The target is an RCK C-terminal domain-containing protein from Thermococci, a group of archaea. Its binding site is a broad surface formed by several helices and nearby loops, with a mix of hydrophobic and charged side chains.

Target sequence: MKELEEIKNCLIEMKNISSLMIDLALSSVMYNSEEIAEEVYLLEEKMDELTLKVKKLALEAAKKIEDPESMLSVIEMASINEQISDSAYEIADLILRDVKPHPIIRKIMHDVEEEIGRVTVKKDSILVGKSLRELKLPSKIGVRIIAIKRGPKYIYNPPGNEVIKEGDTLIAVGAGMDKLREIASGSESED

The binder is a 63-residue miniprotein that meets this surface with two helices and the loop between them.

Starting sequence: MTKAEKEFKIQKKRLIKAIQGKSPNADDEIDPNEFSPKQLKEPFKGPLEAFEEGIEFLEKYEQ

The predicted pose of the binder on its target:
């Protein structure tokens, strides 16, 4: 049934997005990163769209299936996920309001060499057309890719065979973020 | 489910207060070992597992 397949695909995407939102919200505090806190705001907007879509699909499916009450479970799942994303949003909002973290949280952040950030891959970048395994970013420049934003989709914890494309936004962490930004913009040669 | 939901809200509230630099009503001593990246994610683990179980349920429903 088309509606049930769409619901399943949306719920899988919602799980991936909420997992990413948790990682980014906590990372925004740990690294004191407004840039990453802003990404959590964008993900919350996407999550709201998916939640509404799932609820509408569940209502449509309930008209067509023998046990329409089963769609109450789908709506409950969306509500659980909404609580997760709202909590991540609340945490990220603290950073954008310049709330100072407790000293223990700041002590964790004292590894000041690492940064979390995002960067868009330009057409002329040497990253375009290369897999993460081929690029070996952690060993070569000291950065790990946490997620790839590609159009309306997010690839959470991308596998080594994932190939970077023009227009991708890379969400990454490490000491080499400035180097990654230079490479992604096409201003830095591979040397 | 109610017990897990209450536990999540309590743990989240403590985390937010710690981030804000505010003392809780009781003992406000915070163990620095509780704030590793893994442990900061701990409050979210249960709700995410419940969501994953729901996805698995839908896969069986279509069978």
């Amino acid at each position: 049934m088309k509606e049930l397949e769409e619901i399943k695909n949306c719920l899988i995407e919602m799980k991936n997005i909420s997992s990413l939102m948790i990682d980014l919200a906590l990372s925004s505090v740990m690294y004191n990163s407004e840039e990453i806190a802003e990404e959590v705001y964008l993900l919350e907007e996407k999550m709201d769209e998916l939640t509404l879509k799932v609820k509408k699909l569940a209502l449509e499916a309930a008209k067509k299936i023998e046990d329409p009450e089963s769609m109450l479970s789908v709506i409950e799942m969306a509500s659980i996920n909404e609580q997760i994303s709202d909590s991540a949003y609340e945490i990220a909002d603290l950073i954008l309001r310049d709330v100072k973290p407790h000293p223990i949280i700041r002590k964790i952040m004292h590894d000041v060499e690492e940064e979390i950030g995002r960067v868009t891959v330009k057409k002329d970048s040497i990253l375009v057309g290369k897999s993460l395994r081929e690029l070996k970013l952690p060993s070569k420049i000291g950065v790990r890719i946490i997620a790839i934003k590609r159009g309306p989709k997010y690839i959470y914890n991308p596998p080594g065979n994932e190939v970077i494309k023009e227009g991708d936004t890379l969400i990454a962490v490490g000491a080499g973020m400035d180097k990654l930004r230079e490479i992604a913009s096409g201003s830095e040669s591979e040397d | 489910m109610t017990k897990a939901e209450k536990e999540f809200k309590i743990q989240k509230k403590r985390l937010i207060k710690a981030i804000q630099g505010k003392s809780p009503n009781a003992d406000d001593e915070i163990d620095p070992n509780e704030f590793s990246p893994k442990q900061l994610k701990e409050p979210f683990k249960g709700p995410l597992e419940a969501f994953e179980e729901g996805i698995e349920f839908l896969e069986k429903y279509e069978q």

The structures and binding effects described here may be plausible, but all are computed and none is measured. Each step edits the baseline, meaning the best design so far, and its edits carry forward only if they improve on it.

## Step 1: K12F and I55L

With K12F and I55L, predicted affinity increases. On the binder's first helix, Phe12 gives up lysine's salt bridge to target Glu90 but lies against Ser87, Glu90 and Ile91. On the second, Leu55 keeps target Leu11 and Ile12 and adds Lys15 and Met77. Broader nonpolar contact probably outweighs the lost charge pair, and both edits are kept.

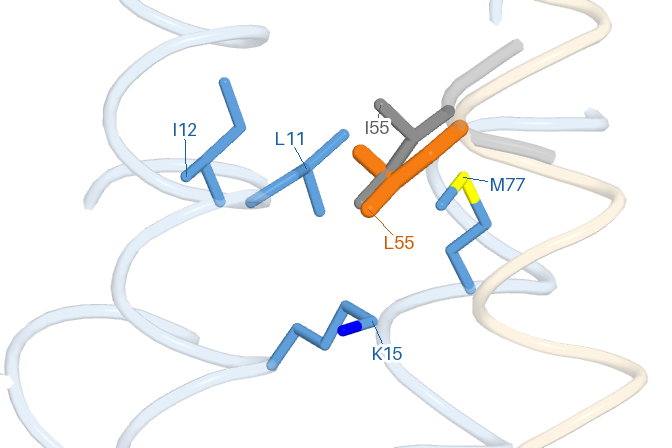
I55L beside target Leu11, Ile12, Lys15 and Met77, with the old side chain gray, the new one orange and target residues blue. These views use one predicted model apiece and draw its polar contacts as dashes; the description keeps to bonds found in a majority of the models.

## Step 2: L15A and F51E

The variant with L15A and F51E underperforms badly in silico. It yields no reliable model of the complex, so only the old contacts offer clues. Binder Leu15 merely grazes the target, whereas Phe51 nestles among target Leu11, Lys15, Met77 and Asn81. Burying a carboxylate there is probably costly, though alanine might also loosen the binder's fold.

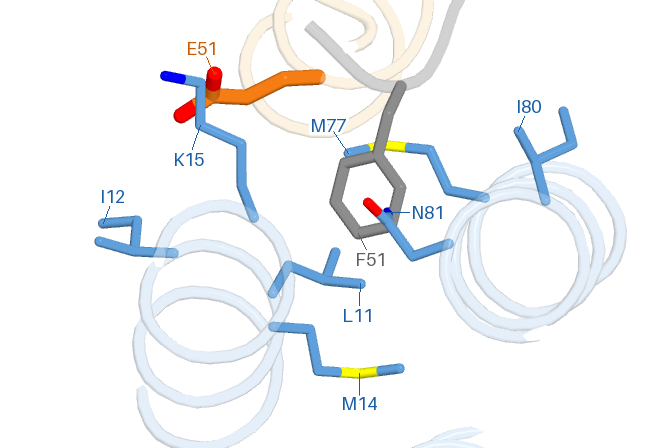
F51E among target Leu11, Lys15, Met77 and Asn81.

## Step 3: P37L, F51L and E52D

Together, P37L, F51L and E52D are predicted to be helpful. Binder position 37 moves from target Met109 to Leu26 and Met30, natural partners for leucine. Leu51 exchanges target Leu11 for Ile80, while the shorter Asp52 preserves the salt bridge to target Lys15. All three second-helix edits join the baseline, their separate contributions unknown.

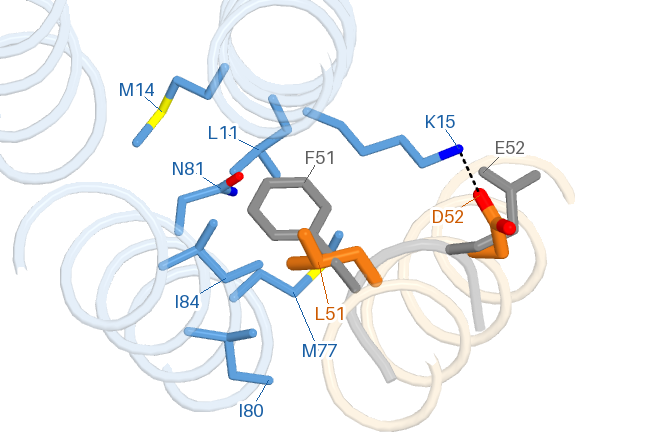
F51L and E52D near target Leu11, Lys15, Met77 and Ile80.

## Step 4: A4V and I10K

Adding A4V and I10K gives a design that is superior by the score. Neither first-helix position touches the target consistently, before or after, so their own contacts don't explain the gain. Elsewhere, binder Glu5 picks up hydrogen bonds to target Ser79 and Gln83, perhaps through a small shift of the helix. Both edits carry forward.

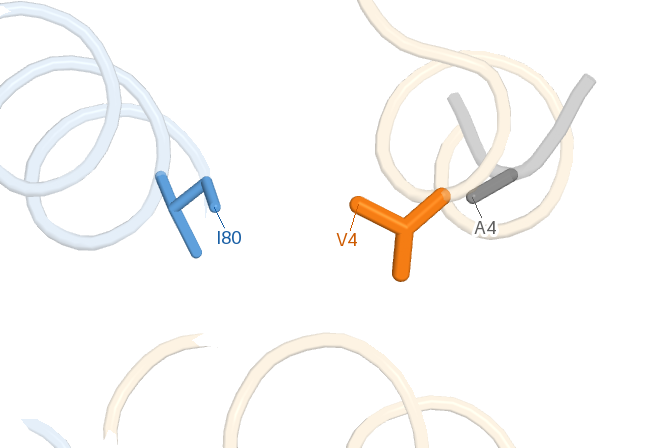
A4V shown with target Ile80.

## Step 5: K9E and Q20F

K9E with Q20F is expected to make a stronger binder. Binder position 9 only brushes target Gln83 either way. Where Gln20 meets target Leu94 alone, Phe20 also covers Ile95, Val99, Lys100 and Pro101. An aromatic ring on this largely hydrophobic patch is the likelier explanation, although the edits are not separated. The pair enters the baseline.

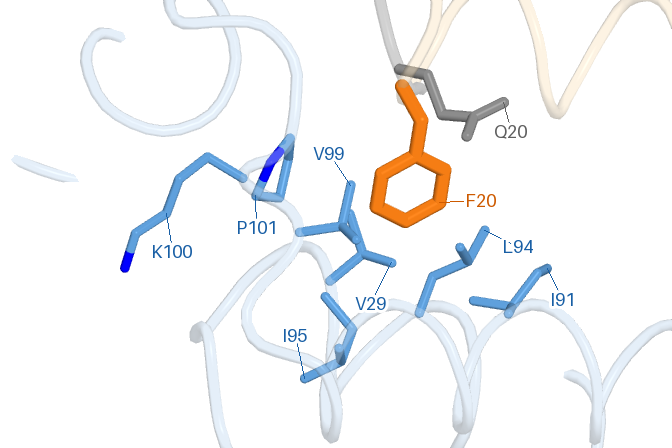
Q20F with target Leu94, Ile95, Val99, Lys100 and Pro101.

## Step 6: F20D and F44K

Predicted affinity decreases sharply with F20D and F44K, and no trustworthy bound arrangement emerges. In the baseline, Phe20 covers the patch around target Leu94, and Phe44 on the second helix rests on target Ile22 and Ile84. Each edit puts a charge where a ring meets nonpolar surface, so either could be responsible.

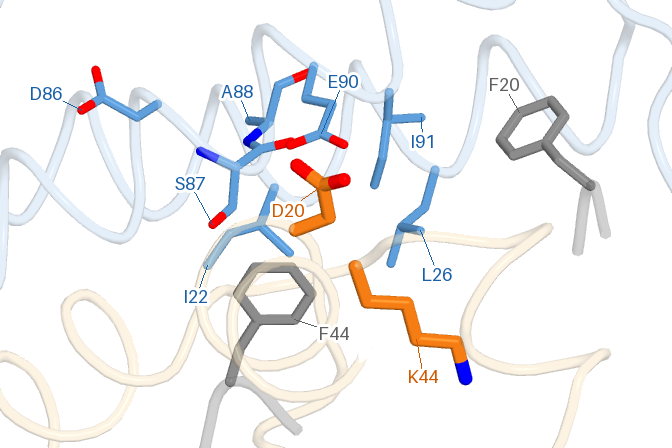
F20D and F44K, with the variant laid onto the baseline's pose and target Ile22, Leu26, Ser87 and Ile91 drawn.

## Step 7: K6L and L51E

K6L plus L51E is predicted to be very harmful, and the binder cannot be placed with confidence. Binder Lys6 has no lasting target contact to lose, but Leu51 fits among target Lys15, Met77, Ile80 and Asn81. As in step 2, the nearby lysine seems insufficient to pay for stripping water from a glutamate.

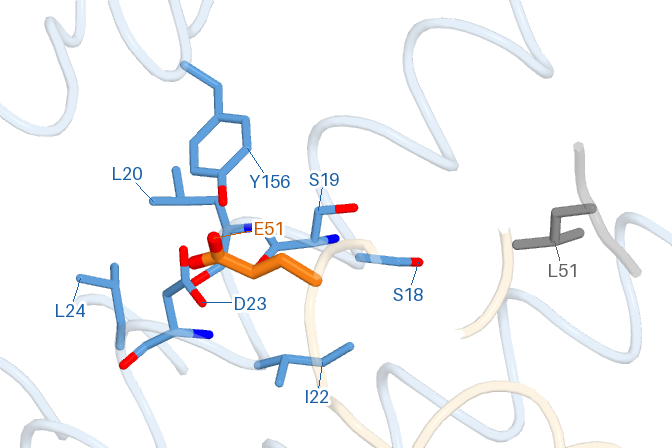
L51E, with the variant laid onto the baseline's pose and target Ser19, Ile22 and Asp23 drawn.

## Step 8: T2N, F8Y and F12M

The combination of T2N, F8Y and F12M is far inferior by the score. Near the binder's N-terminus, Asn2 loses threonine's contact with target Glu76. Tyr8 hydrogen-bonds to target Ser87 but leaves Ile84, and Met12 keeps only Ser87 of its three target partners. One new hydrogen bond apparently cannot replace this much packing along the first helix.

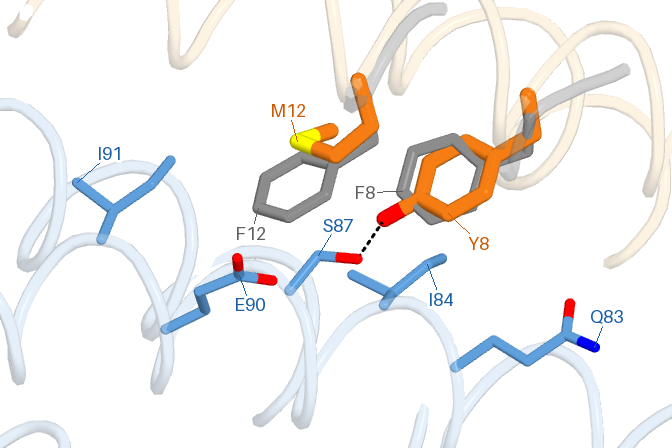
F8Y and F12M beside target Gln83, Ile84, Ser87, Glu90 and Ile91.

## Step 9: F12K and L55I

F12K and L55I, which reverse step 1, are expected to give a much weaker binder. Lys12 regains its salt bridge to target Glu90 but loses Ile91. Ile55 holds target Ile12 while letting go of Leu11 and Met77. This supports the idea that nonpolar coverage at these two sites is worth more than the charge pair.

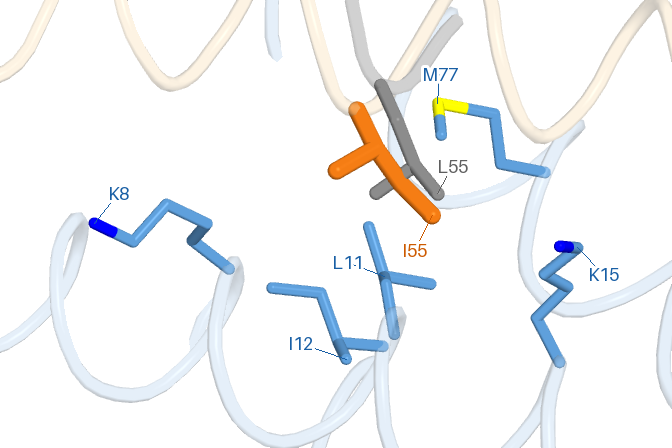
L55I near target Leu11, Ile12 and Met77.

## Step 10: I19F and F35Y

With I19F and F35Y, the design underperforms by a wide margin in silico. Binder Phe19 retains the backbone hydrogen bond to target His102 but trades Pro101 for Leu26, Val29 and Ile105. In the binder's loop, Tyr35 keeps target Ile105 and swaps Ile104 for Ile108. These contacts look reasonable and do not readily explain the drop.

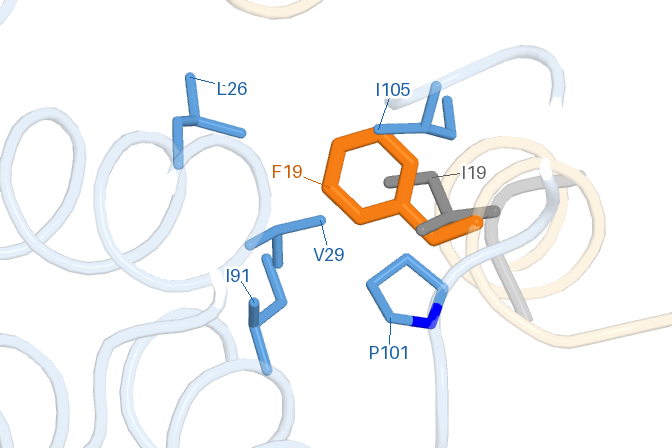
I19F with target Leu26, Val29, Pro101 and Ile105.

## Step 11: F8H and F12V

F8H and F12V bring a large decrease in predicted affinity. The binder's two phenylalanines lie along the target helix from Gln83 to Ile91, whereas His8 and Val12 both touch target His102 instead. That suggests a different placement of the binder, perhaps because a more polar ring and a small side chain cannot anchor the original one.

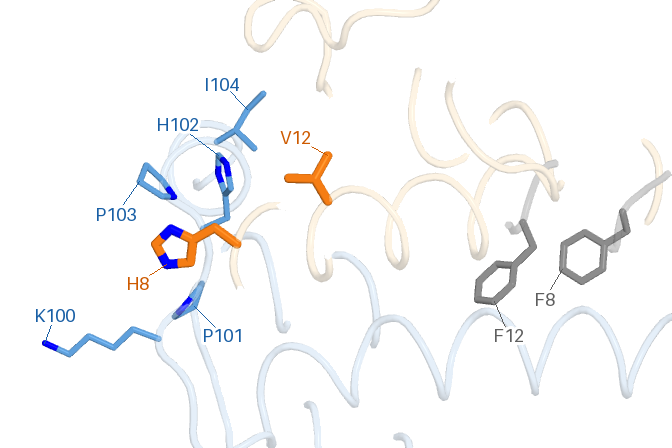
F8H and F12V near target Pro101, His102 and Pro103, with the old binder laid onto the new pose.

## Step 12: F20M and L37Y

The F20M and L37Y variant is inferior by the score. Binder Tyr37 keeps target Leu26, adds Met30 and Val112, and hydrogen-bonds to Asp23. Met20, however, reaches only target Leu94. The lost coverage plausibly outweighs tyrosine's gains, hinting that position 20 needs a ring's breadth as well as hydrophobicity.

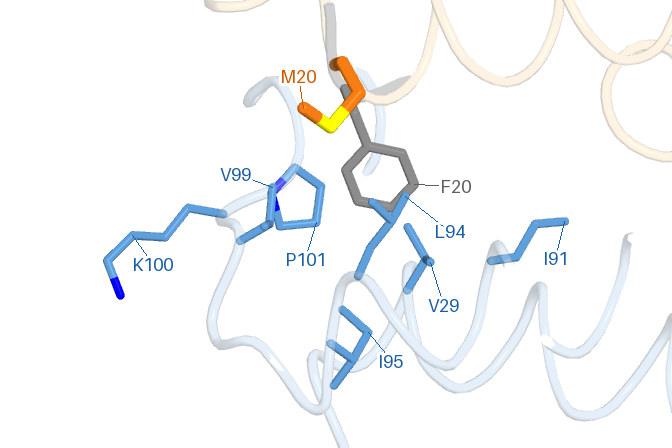
F20M beside target Leu94, Ile95, Val99 and Pro101.

## Step 13: L40I and E62N

A weaker binder is expected from L40I and E62N. On the second helix, Ile40 retains target Leu26 but misses Met30, possibly because isoleucine branches closer to the backbone. Near that helix's end, Asn62 hydrogen-bonds to target Glu5, giving up contact with Leu4 and a salt bridge to Lys8. Either loss could matter.

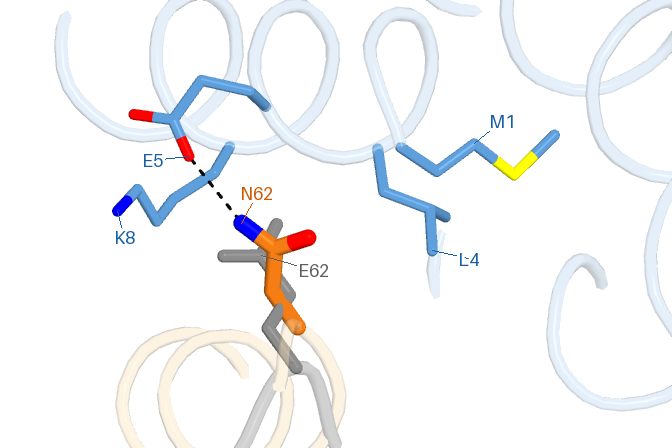
E62N with target Leu4, Glu5 and Lys8.

## Step 14: A50F and E62W

A50F and E62W are predicted to be harmless but bring no clear gain, so the baseline stands. Binder Ala50 hardly reaches target Ile80, while Phe50 lies against it and Glu76. Trp62 keeps target Leu4 and replaces the Lys8 salt bridge with contacts to Ile7, Met71 and Val74. The extra packing may simply offset the lost charge pair.

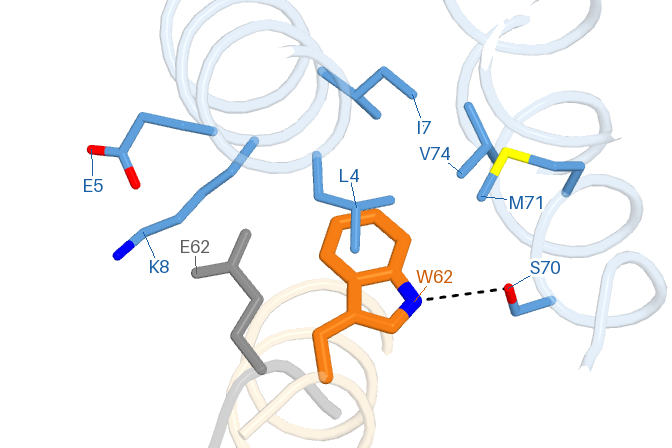
E62W among target Leu4, Ile7, Lys8, Met71 and Val74.

## Step 15: E5F and F20N

Predicted affinity decreases steeply with E5F and F20N. Binder Phe5 stays against target Ser79, Ile80 and Gln83, but without the hydrogen bonds seen with glutamate. The small, polar Asn20 touches only target Leu94. The first helix thus loses interactions near both ends, and both losses may contribute.

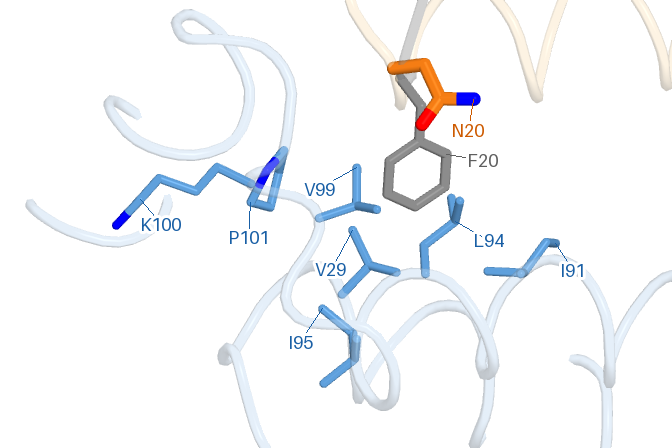
F20N near target Leu94, Ile95, Val99 and Pro101.

## Step 16: F8R and I19F

Pairing F8R with I19F is predicted to be strongly harmful, leaving no dependable complex to inspect. Arginine brings charge to where binder Phe8 meets target Gln83, Ile84 and Ser87. Phenylalanine adds bulk where binder Ile19 meets target Pro101. I19F also features in step 10's large drop, but neither step isolates it.

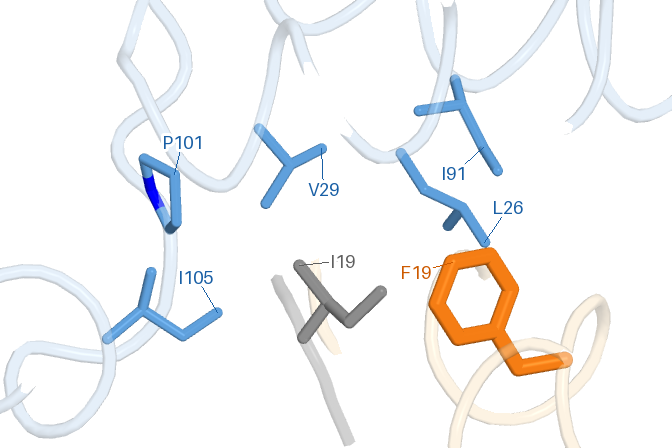
I19F near target Leu26, Val29 and Pro101, with the variant laid onto the baseline's pose.

## Step 17: D52S and Y61R

The design with D52S and Y61R is about level by the score and is not kept. Binder Ser52 only skims target Lys15, losing aspartate's salt bridge. Arg61 hydrogen-bonds to target Ser70, where tyrosine leans on Leu4 and Ser70. The salt bridge looks dispensable, unless the arginine compensates for it.

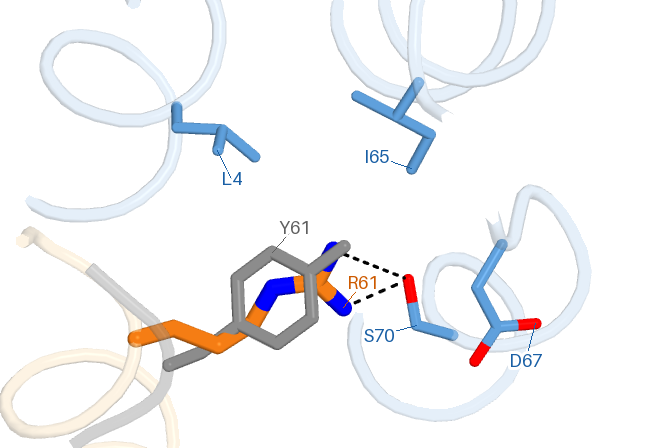
Y61R beside target Leu4, Ile65, Asp67 and Ser70.

## Step 18: L48Y and D52Q

L48Y with D52Q underperforms in silico. On the second helix, Tyr48 gains hydrogen bonds to target Ser18 and Ser19 but loses leucine's contact with Ile22. Gln52 forfeits the salt bridge to target Lys15. Since step 17 tolerates losing that bridge, a poorer fit of the bulky tyrosine is the likelier cause.

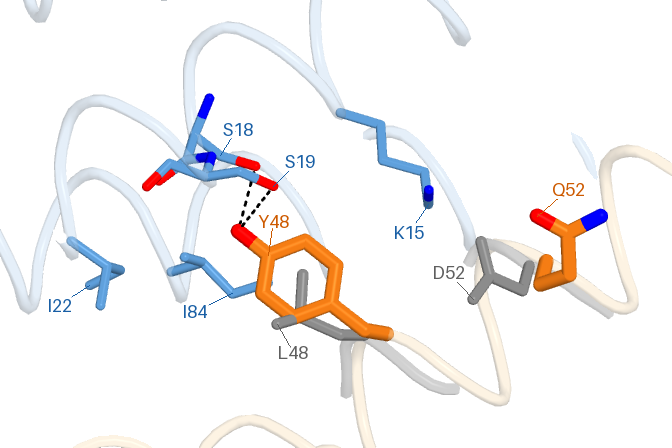
L48Y and D52Q with target Lys15, Ser18, Ser19, Ile22 and Ile84.

## The final design

The best design is the baseline set in step 5, which is far superior to the start by the score and has a confidently predicted interface. It carries A4V, K9E, I10K, K12F, Q20F, P37L, F51L, E52D and I55L.

Final sequence: MTKVEKEFEKQFKRLIKAIFGKSPNADDEIDPNEFSLKQLKEPFKGPLEALDEGLEFLEKYEQ

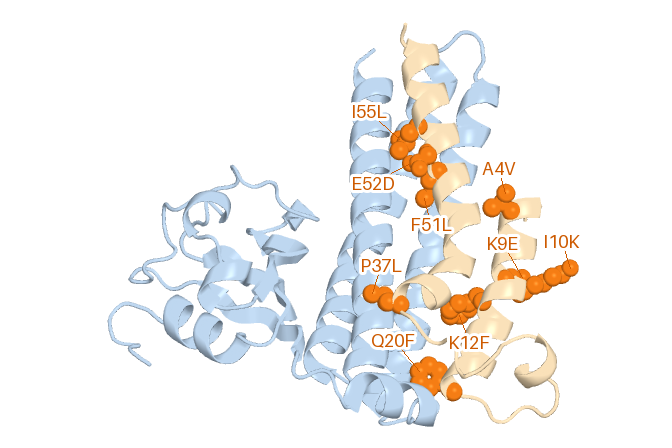
The whole final complex, with the target pale blue, the binder pale orange and side chains that differ from the start as orange spheres.

## What this target wants

Because the edits come in groups, lessons about single positions are inferences. On the binder's first helix, the predictions favor phenylalanines at 8 and 12, lying along the target from Gln83 to Ile91, and another at 20, covering the patch from target Leu94 to Pro101. They also favor keeping binder Glu5 for its hydrogen bonds, along with Ile19 and the loop's Phe35 against the target stretch from Pro101 to Ile105.

On the second helix, they favor leucines at 37, 40, 48, 51 and 55 together with Phe44, forming a nonpolar stripe against target residues such as Leu11, Ile22, Leu26, Met77 and Ile84. Salt bridges flank this stripe, though binder positions 50, 52, 61 and 62 appear to allow some variety.

The predictions argue against charge at binder positions 8, 12, 20, 44 and especially 51, against smaller side chains in place of the first helix's rings, and against extra bulk at 19 or 48. On this surface, a new hydrogen bond or salt bridge rarely seems to repay the loss of well-fitted hydrophobic contact.